# Tuning a nanobody against a KTSC domain-containing protein

Our target is a bacterial KTSC domain-containing protein: MEQIINGLKYDTERAALVATDRWWDGQNFERNGRNTYLYRTKAGRFFVHRTSLRQGERDHIEPVSPDDARQYYEDLPEHEMTYAEAFGDEAPEA

We start from this nanobody, with residues numbered sequentially along each chain: QVQLVESGGSLVQPGGSLRLSCAASGRTSIIIVTGWFRQAPGKEREFVAAISGSGTRTNYADSAKGRFTLSRDNTKNTVYLQMNSLKPDDTAVYYCAALTADKVSYNLEDNFYWGQGTQVTVSS

A model of the two together, with the target as the first chain:
Amino acid sequence: MEQIINGLKYDTERAALVATDRWWDGQNFERNGRNTYLYRTKAGRFFVHRTSLRQGERDHIEPVSPDDARQYYEDLPEHEMTYAEAFGDEAPEA
Amino acid sequence: QVQLVESGGSLVQPGGSLRLSCAASGRTSIIIVTGWFRQAPGKEREFVAAISGSGTRTNYADSAKGRFTLSRDNTKNTVYLQMNSLKPDDTAVYYCAALTADKVSYNLEDNFYWGQGTQVTVSS
């Protein structure tokens, strides 16, 4: 999926997948046909791709700030890269 | 695009062990789940086991629990299915499948990329 937003091209086929809530347990998909995917572009920008199999709902792309991207990373259960790989730093110790 | 190639299928005696491999190539960074399915002659394809791309989540069909173990080698983009205590009922073609971010469909099988299959035969 590709969209131009505020003069920038966001493309799920060219970006790196960072995190998602998509899972299939052998019988059921999670999230009732709705999923969230956090991506990072080659230029280091973050965006979210939201998908739906629900009738009348559409896929969309939403650019997000680095701080919001860190929140998505914390909230999404499946990580395709480490925090350091995604953001260039380690999460501080509590 | 993702391509999957299974290997390791063989003839084994009951009680034996076998390790299947599924090597992924192409855009492997969008693989969210890698799974194994199997199909015996005259039967529908059935789920065997699945592992997340991070390796942190696994699920096994009841027929596989306690006997089969998934693992992965991220440096080779390869998922392994270790099969122990094999029984004649395990005889089937075993298919690797990948659930990916670029395939979303109402039809279950259309959400996956599929390998070609590898034959496992358990017989005396």

Every structure and every effect on binding here comes from computation, and none has been measured.

## The CDR1 and CDR2 contacts

We begin with Ile32Phe in the nanobody's CDR1, where the isoleucine rests against the target's Thr20, Arg22 and Tyr37. Predicted affinity falls sharply. The variant cannot be placed reliably on the target, so we have no new contacts to inspect, but a rigid ring may be too large for this space. The starting design remains our incumbent, the best so far and the parent of the next variant.

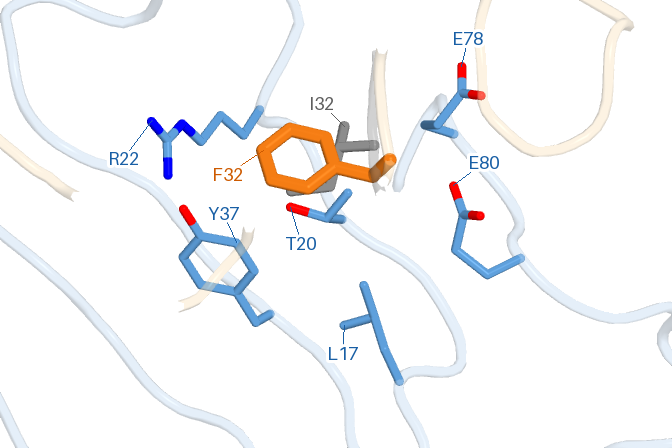
Ile32Phe near target Thr20, Arg22 and Tyr37, with the old side chain in gray, the new one in orange and target residues in blue. Here and below, any dashes link polar atoms that lie close in one sampled model; the discussion ignores those that don't recur across predictions.

Over in CDR2, Ser52Val replaces a serine that touches target Trp23 and hydrogen-bonds to target Glu78. The mutation is predicted to impair binding. Valine touches both residues but has no hydroxyl to offer the glutamate, and the salt bridge from binder Arg57 to target Glu30 also disappears. These polar losses probably outweigh the contacts gained elsewhere, with target Leu17 and His79.

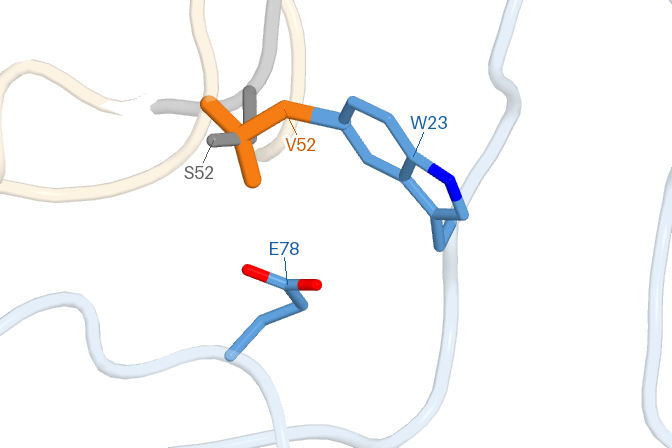
Ser52Val beside target Trp23 and Glu78.

Arg27Tyr/Ser54His changes both loops at once. Binder Arg27 hydrogen-bonds to the target backbone at Thr12, Glu13 and Ala15, while Ser54 holds target Glu78 through both its backbone and its side chain. Here predicted affinity falls steeply, and no dependable complex emerges. Both mutations replace a hydrogen-bonding side chain with a ring, and either could be responsible.

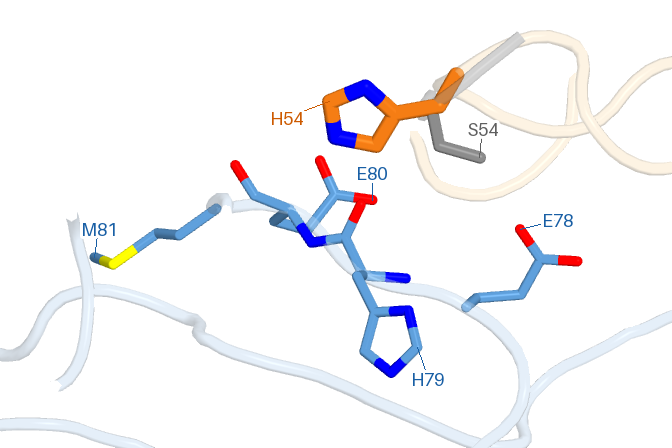
Ser54His with target Glu78, His79, Glu80 and Met81.

What about Ile30Phe, at a CDR1 residue that only grazes target Leu17? Predicted affinity falls. The phenylalanine reaches target Thr12 and Glu13, but binder Arg27 loses its hydrogen bonds to the backbone of target Thr12 and Ala15. The ring seems to gain its contacts at the arginine's expense.

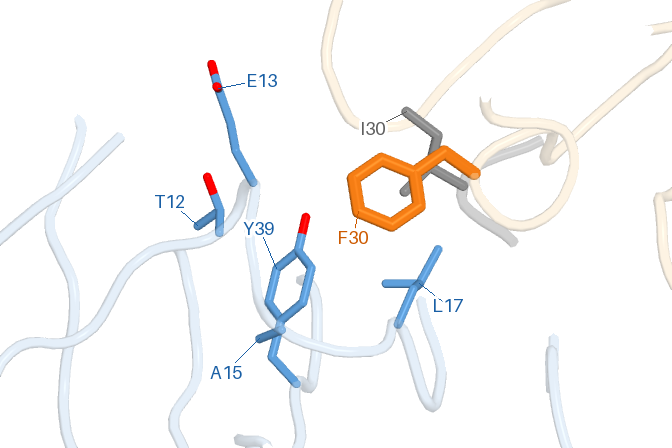
Ile30Phe among target Thr12, Glu13, Ala15 and Leu17.

Still working from the starting design, we come to Ile32Tyr/Gly53Asp. The isoleucine lies on target Thr20, Arg22 and Tyr37, and the glycine's backbone hydrogen-bonds to target Glu78. The pair is predicted to impair binding severely, leaving no trustworthy arrangement of the two proteins. Tyrosine may crowd position 32, and aspartate may repel the glutamate, but we cannot separate the two effects.

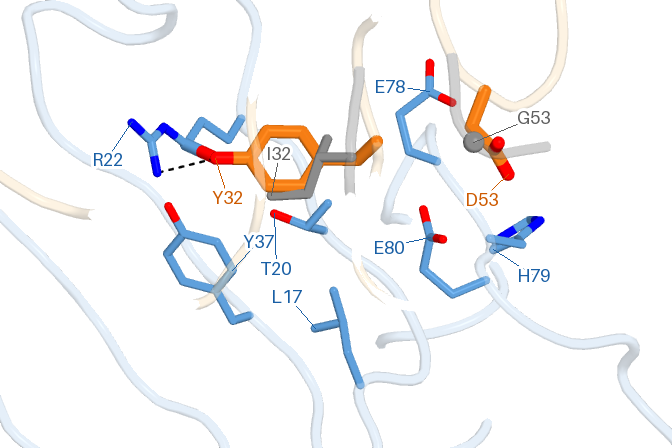
Ile32Tyr/Gly53Asp with target Thr20, Arg22, Tyr37 and Glu78.

## Around target Leu53, Trp23 and Trp24

In CDR3, Tyr106Ala removes a tyrosine that leans on target Leu53 and hydrogen-bonds to its backbone. Predicted affinity is essentially unchanged, and the incumbent stays. Alanine hardly reaches the leucine, so the tyrosine's contacts apparently contribute little. Seeing a contact in a model does not tell us how much it is worth.

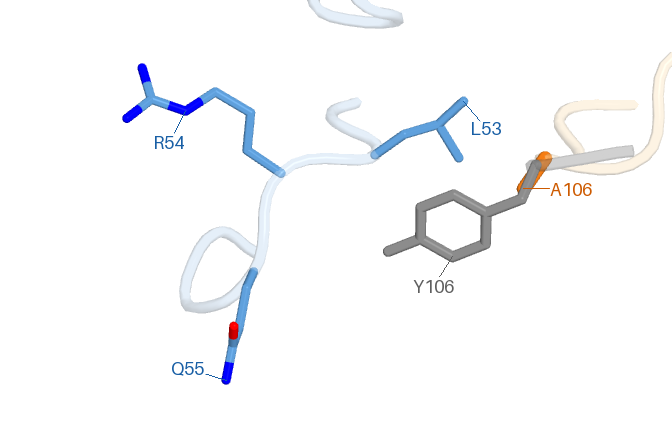
Tyr106Ala next to target Leu53, Arg54 and Gln55.

Now consider Val33Thr/Gly35Tyr in CDR1. The valine sits against target Trp23, and the glycine has no consistent partner. This variant is predicted to improve binding, and it becomes the incumbent. Threonine, similar in shape to valine, keeps the Trp23 contact, although binder Ser52 loses its own. The new tyrosine lies against target Trp24 and hydrogen-bonds to its backbone. Covering an indole while satisfying a backbone group is a plausible source of the gain, but the two mutations arrive together, so neither can claim it alone.

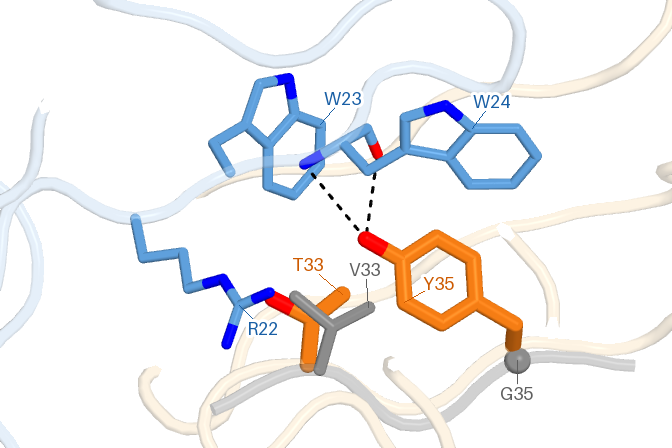
Val33Thr/Gly35Tyr with target Arg22, Trp23 and Trp24.

On this new background, Ile32Lys/Thr56Asn changes the isoleucine, now touching target Thr20 and Arg22, and a CDR2 threonine that merely brushes target Glu78. Predicted affinity falls a long way, and the nanobody finds no convincing position. I suspect the lysine, which would bring a positive charge close to the target's arginine, though the asparagine may contribute.

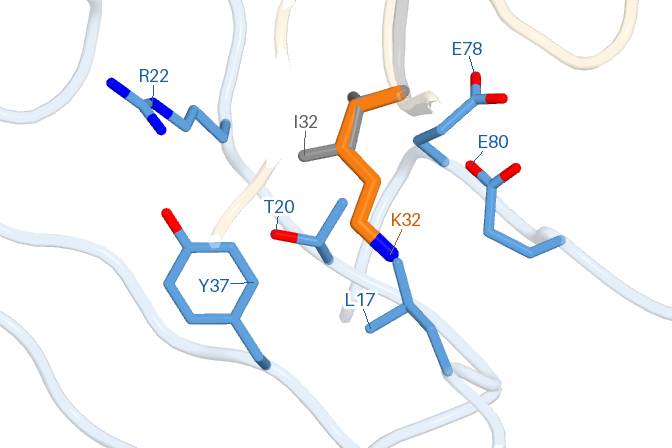
Ile32Lys, overlaid on the earlier design's pose, near target Thr20, Arg22 and Tyr37.

Arg57Trp replaces the CDR2 arginine that lies along target Trp23 and forms a salt bridge with target Glu30. It is predicted to impair binding greatly. The resulting structure is too uncertain to read, but tryptophan cannot supply the charge, and its broad ring may fit poorly where a flexible chain lay.

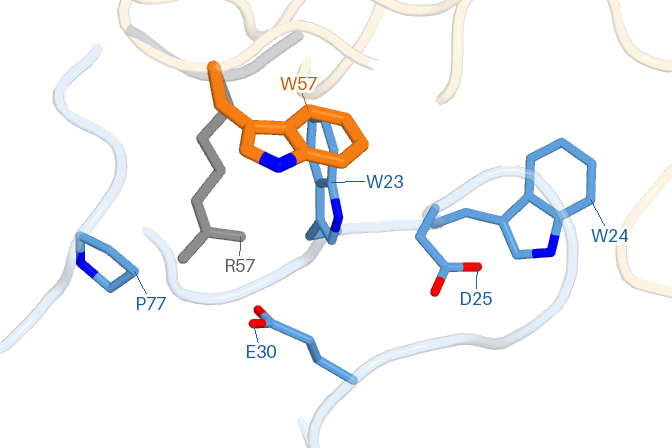
Arg57Trp, overlaid on the earlier design's pose, near target Trp23, Glu30 and Pro77.

Tyr35Gly/Tyr106Ser exchanges two binder tyrosines, the first on target Trp24 and the second on target Leu53, each hydrogen-bonded to its partner's backbone. Predicted affinity falls, so both tyrosines stay. Glycine makes no lasting contact, and serine only skims the leucine. Elsewhere, binder Arg57 loses its salt bridge and Arg27 its hydrogen bond to target Glu13, while binder Leu99 and Phe112 pick up contacts with target Trp23 and Phe29, respectively. Since alanine was tolerated at 106, the likelier cause is the loss of Tyr35, although serine at 106 is never tested alone.

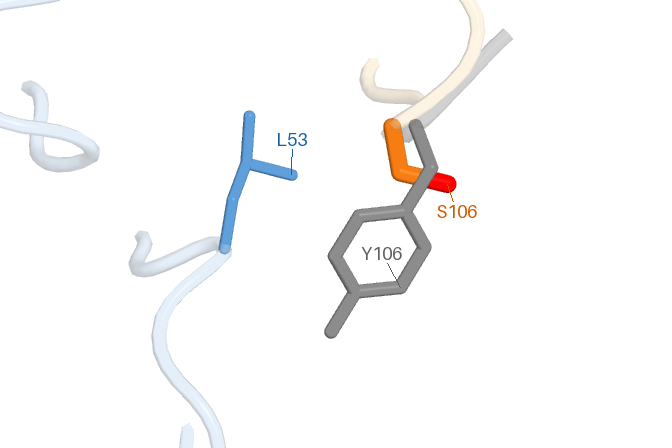
Tyr106Ser beside target Leu53.

Next is Thr33Met, at the binder threonine that touches target Trp23. Predicted affinity falls dramatically, with no credible placement of the nanobody. Valine and threonine both fit here, which suggests room for a short, branched side chain and too little for a long one.

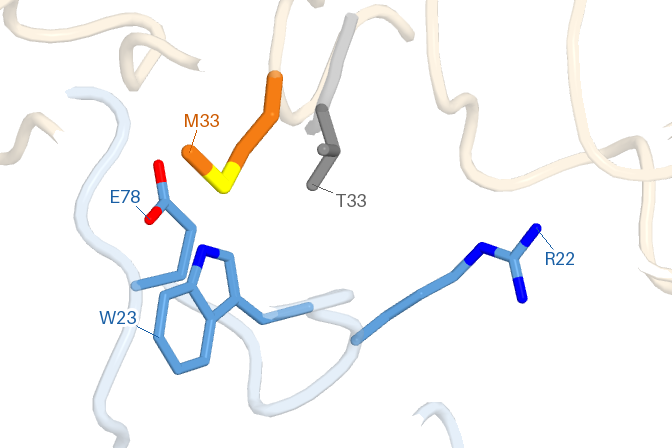
Thr33Met with target Arg22, Trp23 and Glu78.

## Around target Asp59 and Glu78

Back in CDR3, Val104Tyr changes a valine whose only partner is target Leu53. Predicted affinity rises, and we carry the mutation forward alongside Thr33 and Tyr35. The tyrosine keeps that contact, extends to target Thr51 and Asp59, and hydrogen-bonds to the aspartate. Its greater reach and polar tip appear to more than repay a lost hydrogen bond between the backbone of binder Thr100 and target Arg22.

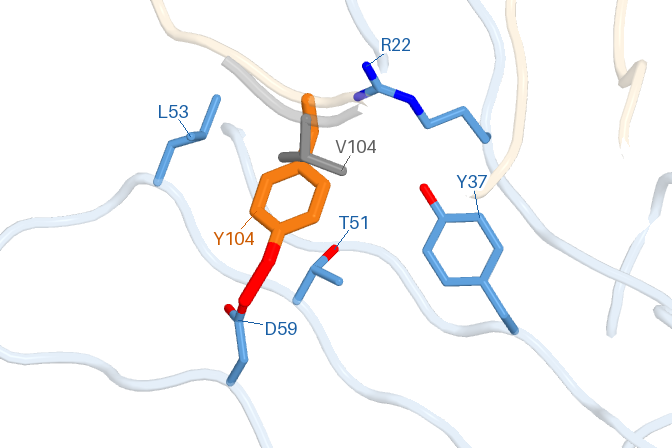
Val104Tyr with target Thr51, Leu53 and Asp59.

Gly53His adds a side chain in CDR2, where glycine holds target Glu78 through a backbone hydrogen bond. The mutation is predicted to improve binding and joins the incumbent. The backbone bond survives, and the histidine ring settles against target Glu80. The likely benefit is extra contact surface that leaves the existing interactions intact.

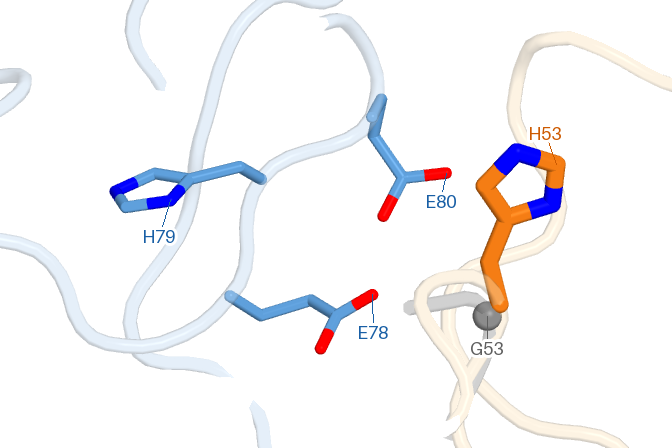
Gly53His beside target Glu78, His79 and Glu80.

With Tyr104His, we swap the binder ring that spans target Thr51, Leu53 and Asp59 for a smaller one. Predicted affinity holds about level, and the incumbent keeps its tyrosine. Histidine gives up Leu53 and Asp59, but it hydrogen-bonds to target Arg22 and Tyr37 and rests on Tyr37 and Thr51. This patch seems to offer a polar ring alternative partners, so the bond to the aspartate looks replaceable.

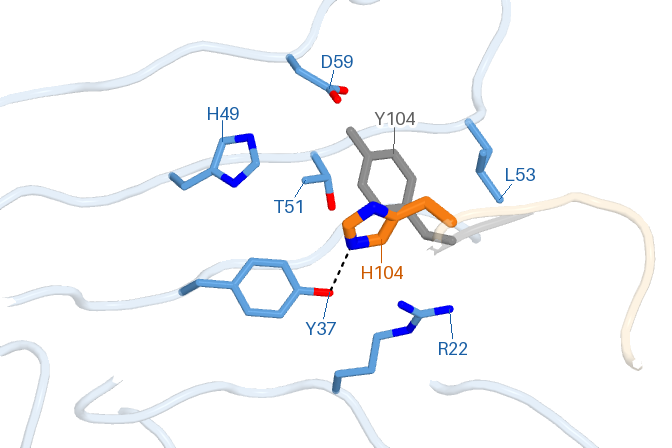
Tyr104His among target Arg22, Tyr37, Thr51, Leu53 and Asp59.

Ile32Arg/Tyr104Ile alters both the isoleucine on target Thr20 and Arg22 and the tyrosine on target Thr51, Leu53 and Asp59. This combination is predicted to impair binding heavily, and it yields no reliable complex. Arginine would bring bulk and like charge toward the target's Arg22, while isoleucine at 104 lacks both a ring and a polar group. Either or both could matter.

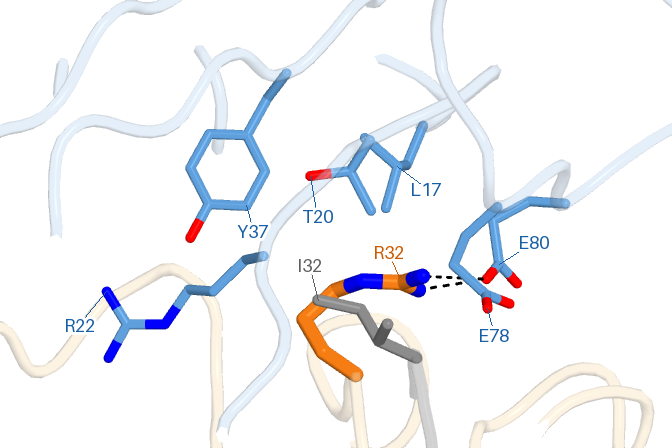
Ile32Arg near target Thr20, Arg22 and Tyr37.

Arg57Ile puts a compact hydrophobic residue in place of the binder arginine, which now touches target Pro77 as well as Trp23 and still pairs with Glu30. Predicted affinity falls sharply, and the binding geometry becomes uncertain. With both a large and a smaller uncharged replacement faring badly, bulk alone is an unlikely explanation. The arginine's combination of reach and charge probably counts.

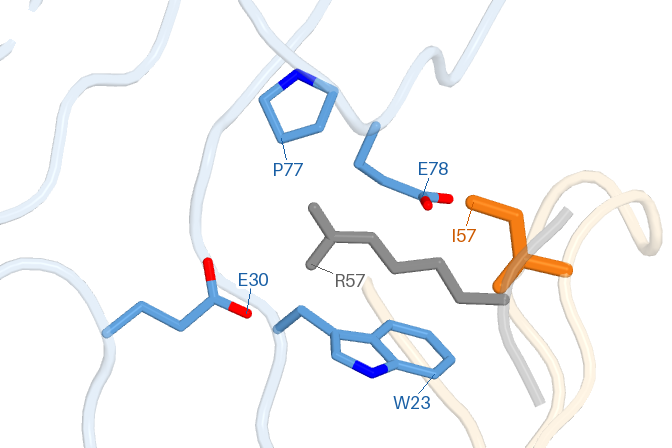
Arg57Ile with target Trp23, Glu30 and Pro77.

His53Tyr replaces the binder histidine that rests on target Glu80 and bonds through its backbone to target Glu78. Predicted affinity scarcely moves, so histidine stays. Tyrosine makes the same contacts, suggesting that a ring in this place matters more than the particular chemistry of histidine.

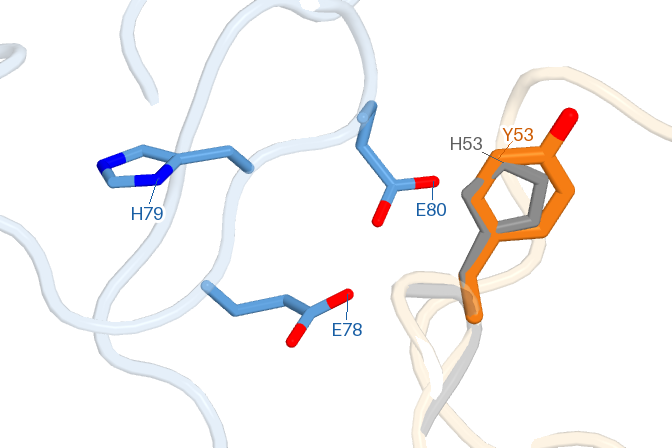
His53Tyr beside target Glu78, His79 and Glu80.

## The interface as a whole

The best design overall carries Val33Thr/Gly35Tyr/Gly53His/Val104Tyr, and its predicted affinity is far above that of the starting nanobody, with a confidently modelled interface.

Here is its sequence: QVQLVESGGSLVQPGGSLRLSCAASGRTSIIITTYWFRQAPGKEREFVAAISHSGTRTNYADSAKGRFTLSRDNTKNTVYLQMNSLKPDDTAVYYCAALTADKYSYNLEDNFYWGQGTQVTVSS

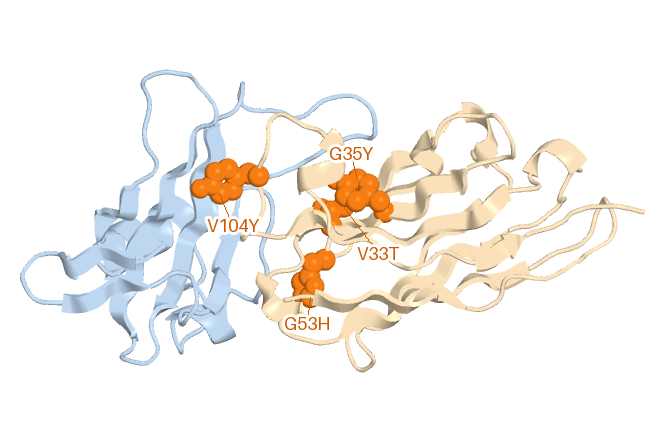
The final complex, with the target in pale blue, the binder in pale orange and the side chains that differ from the start as orange spheres.

So what does this target want from a binder? The predictions favor aromatic and hydrophobic cover for the target loop carrying Trp23, Trp24 and Phe29. Binder Tyr35, Leu108 and Phe112 gather around Trp24 with the framework's Phe37 and Phe47, while Leu99 and Asn111 meet target Arg22 and Phe29. Of these binder positions only 35 is varied, so the case for the others rests on their modelled contacts.

Around that core, the predictions favor keeping the binder's polar anchors: Arg57 for target Glu30, Arg27 for the target backbone at Thr12 and Ala15, and small hydroxyl side chains at 52 and 54 for target Glu78. The evidence is most direct at 57 and 52. There is room to grow at binder positions 53 and 104, where a polar ring is favored and histidine and tyrosine serve about equally, while position 106 seems to ask for little.

Finally, the predictions favor compact residues in the binder's CDR1, with isoleucine at 32 and a short, branched side chain at 33. They argue against a ring at 32, and probably a positive charge there too, against a long chain at 33, and against added bulk, such as phenylalanine at 30, that costs a neighbor its hydrogen bonds without enough in return.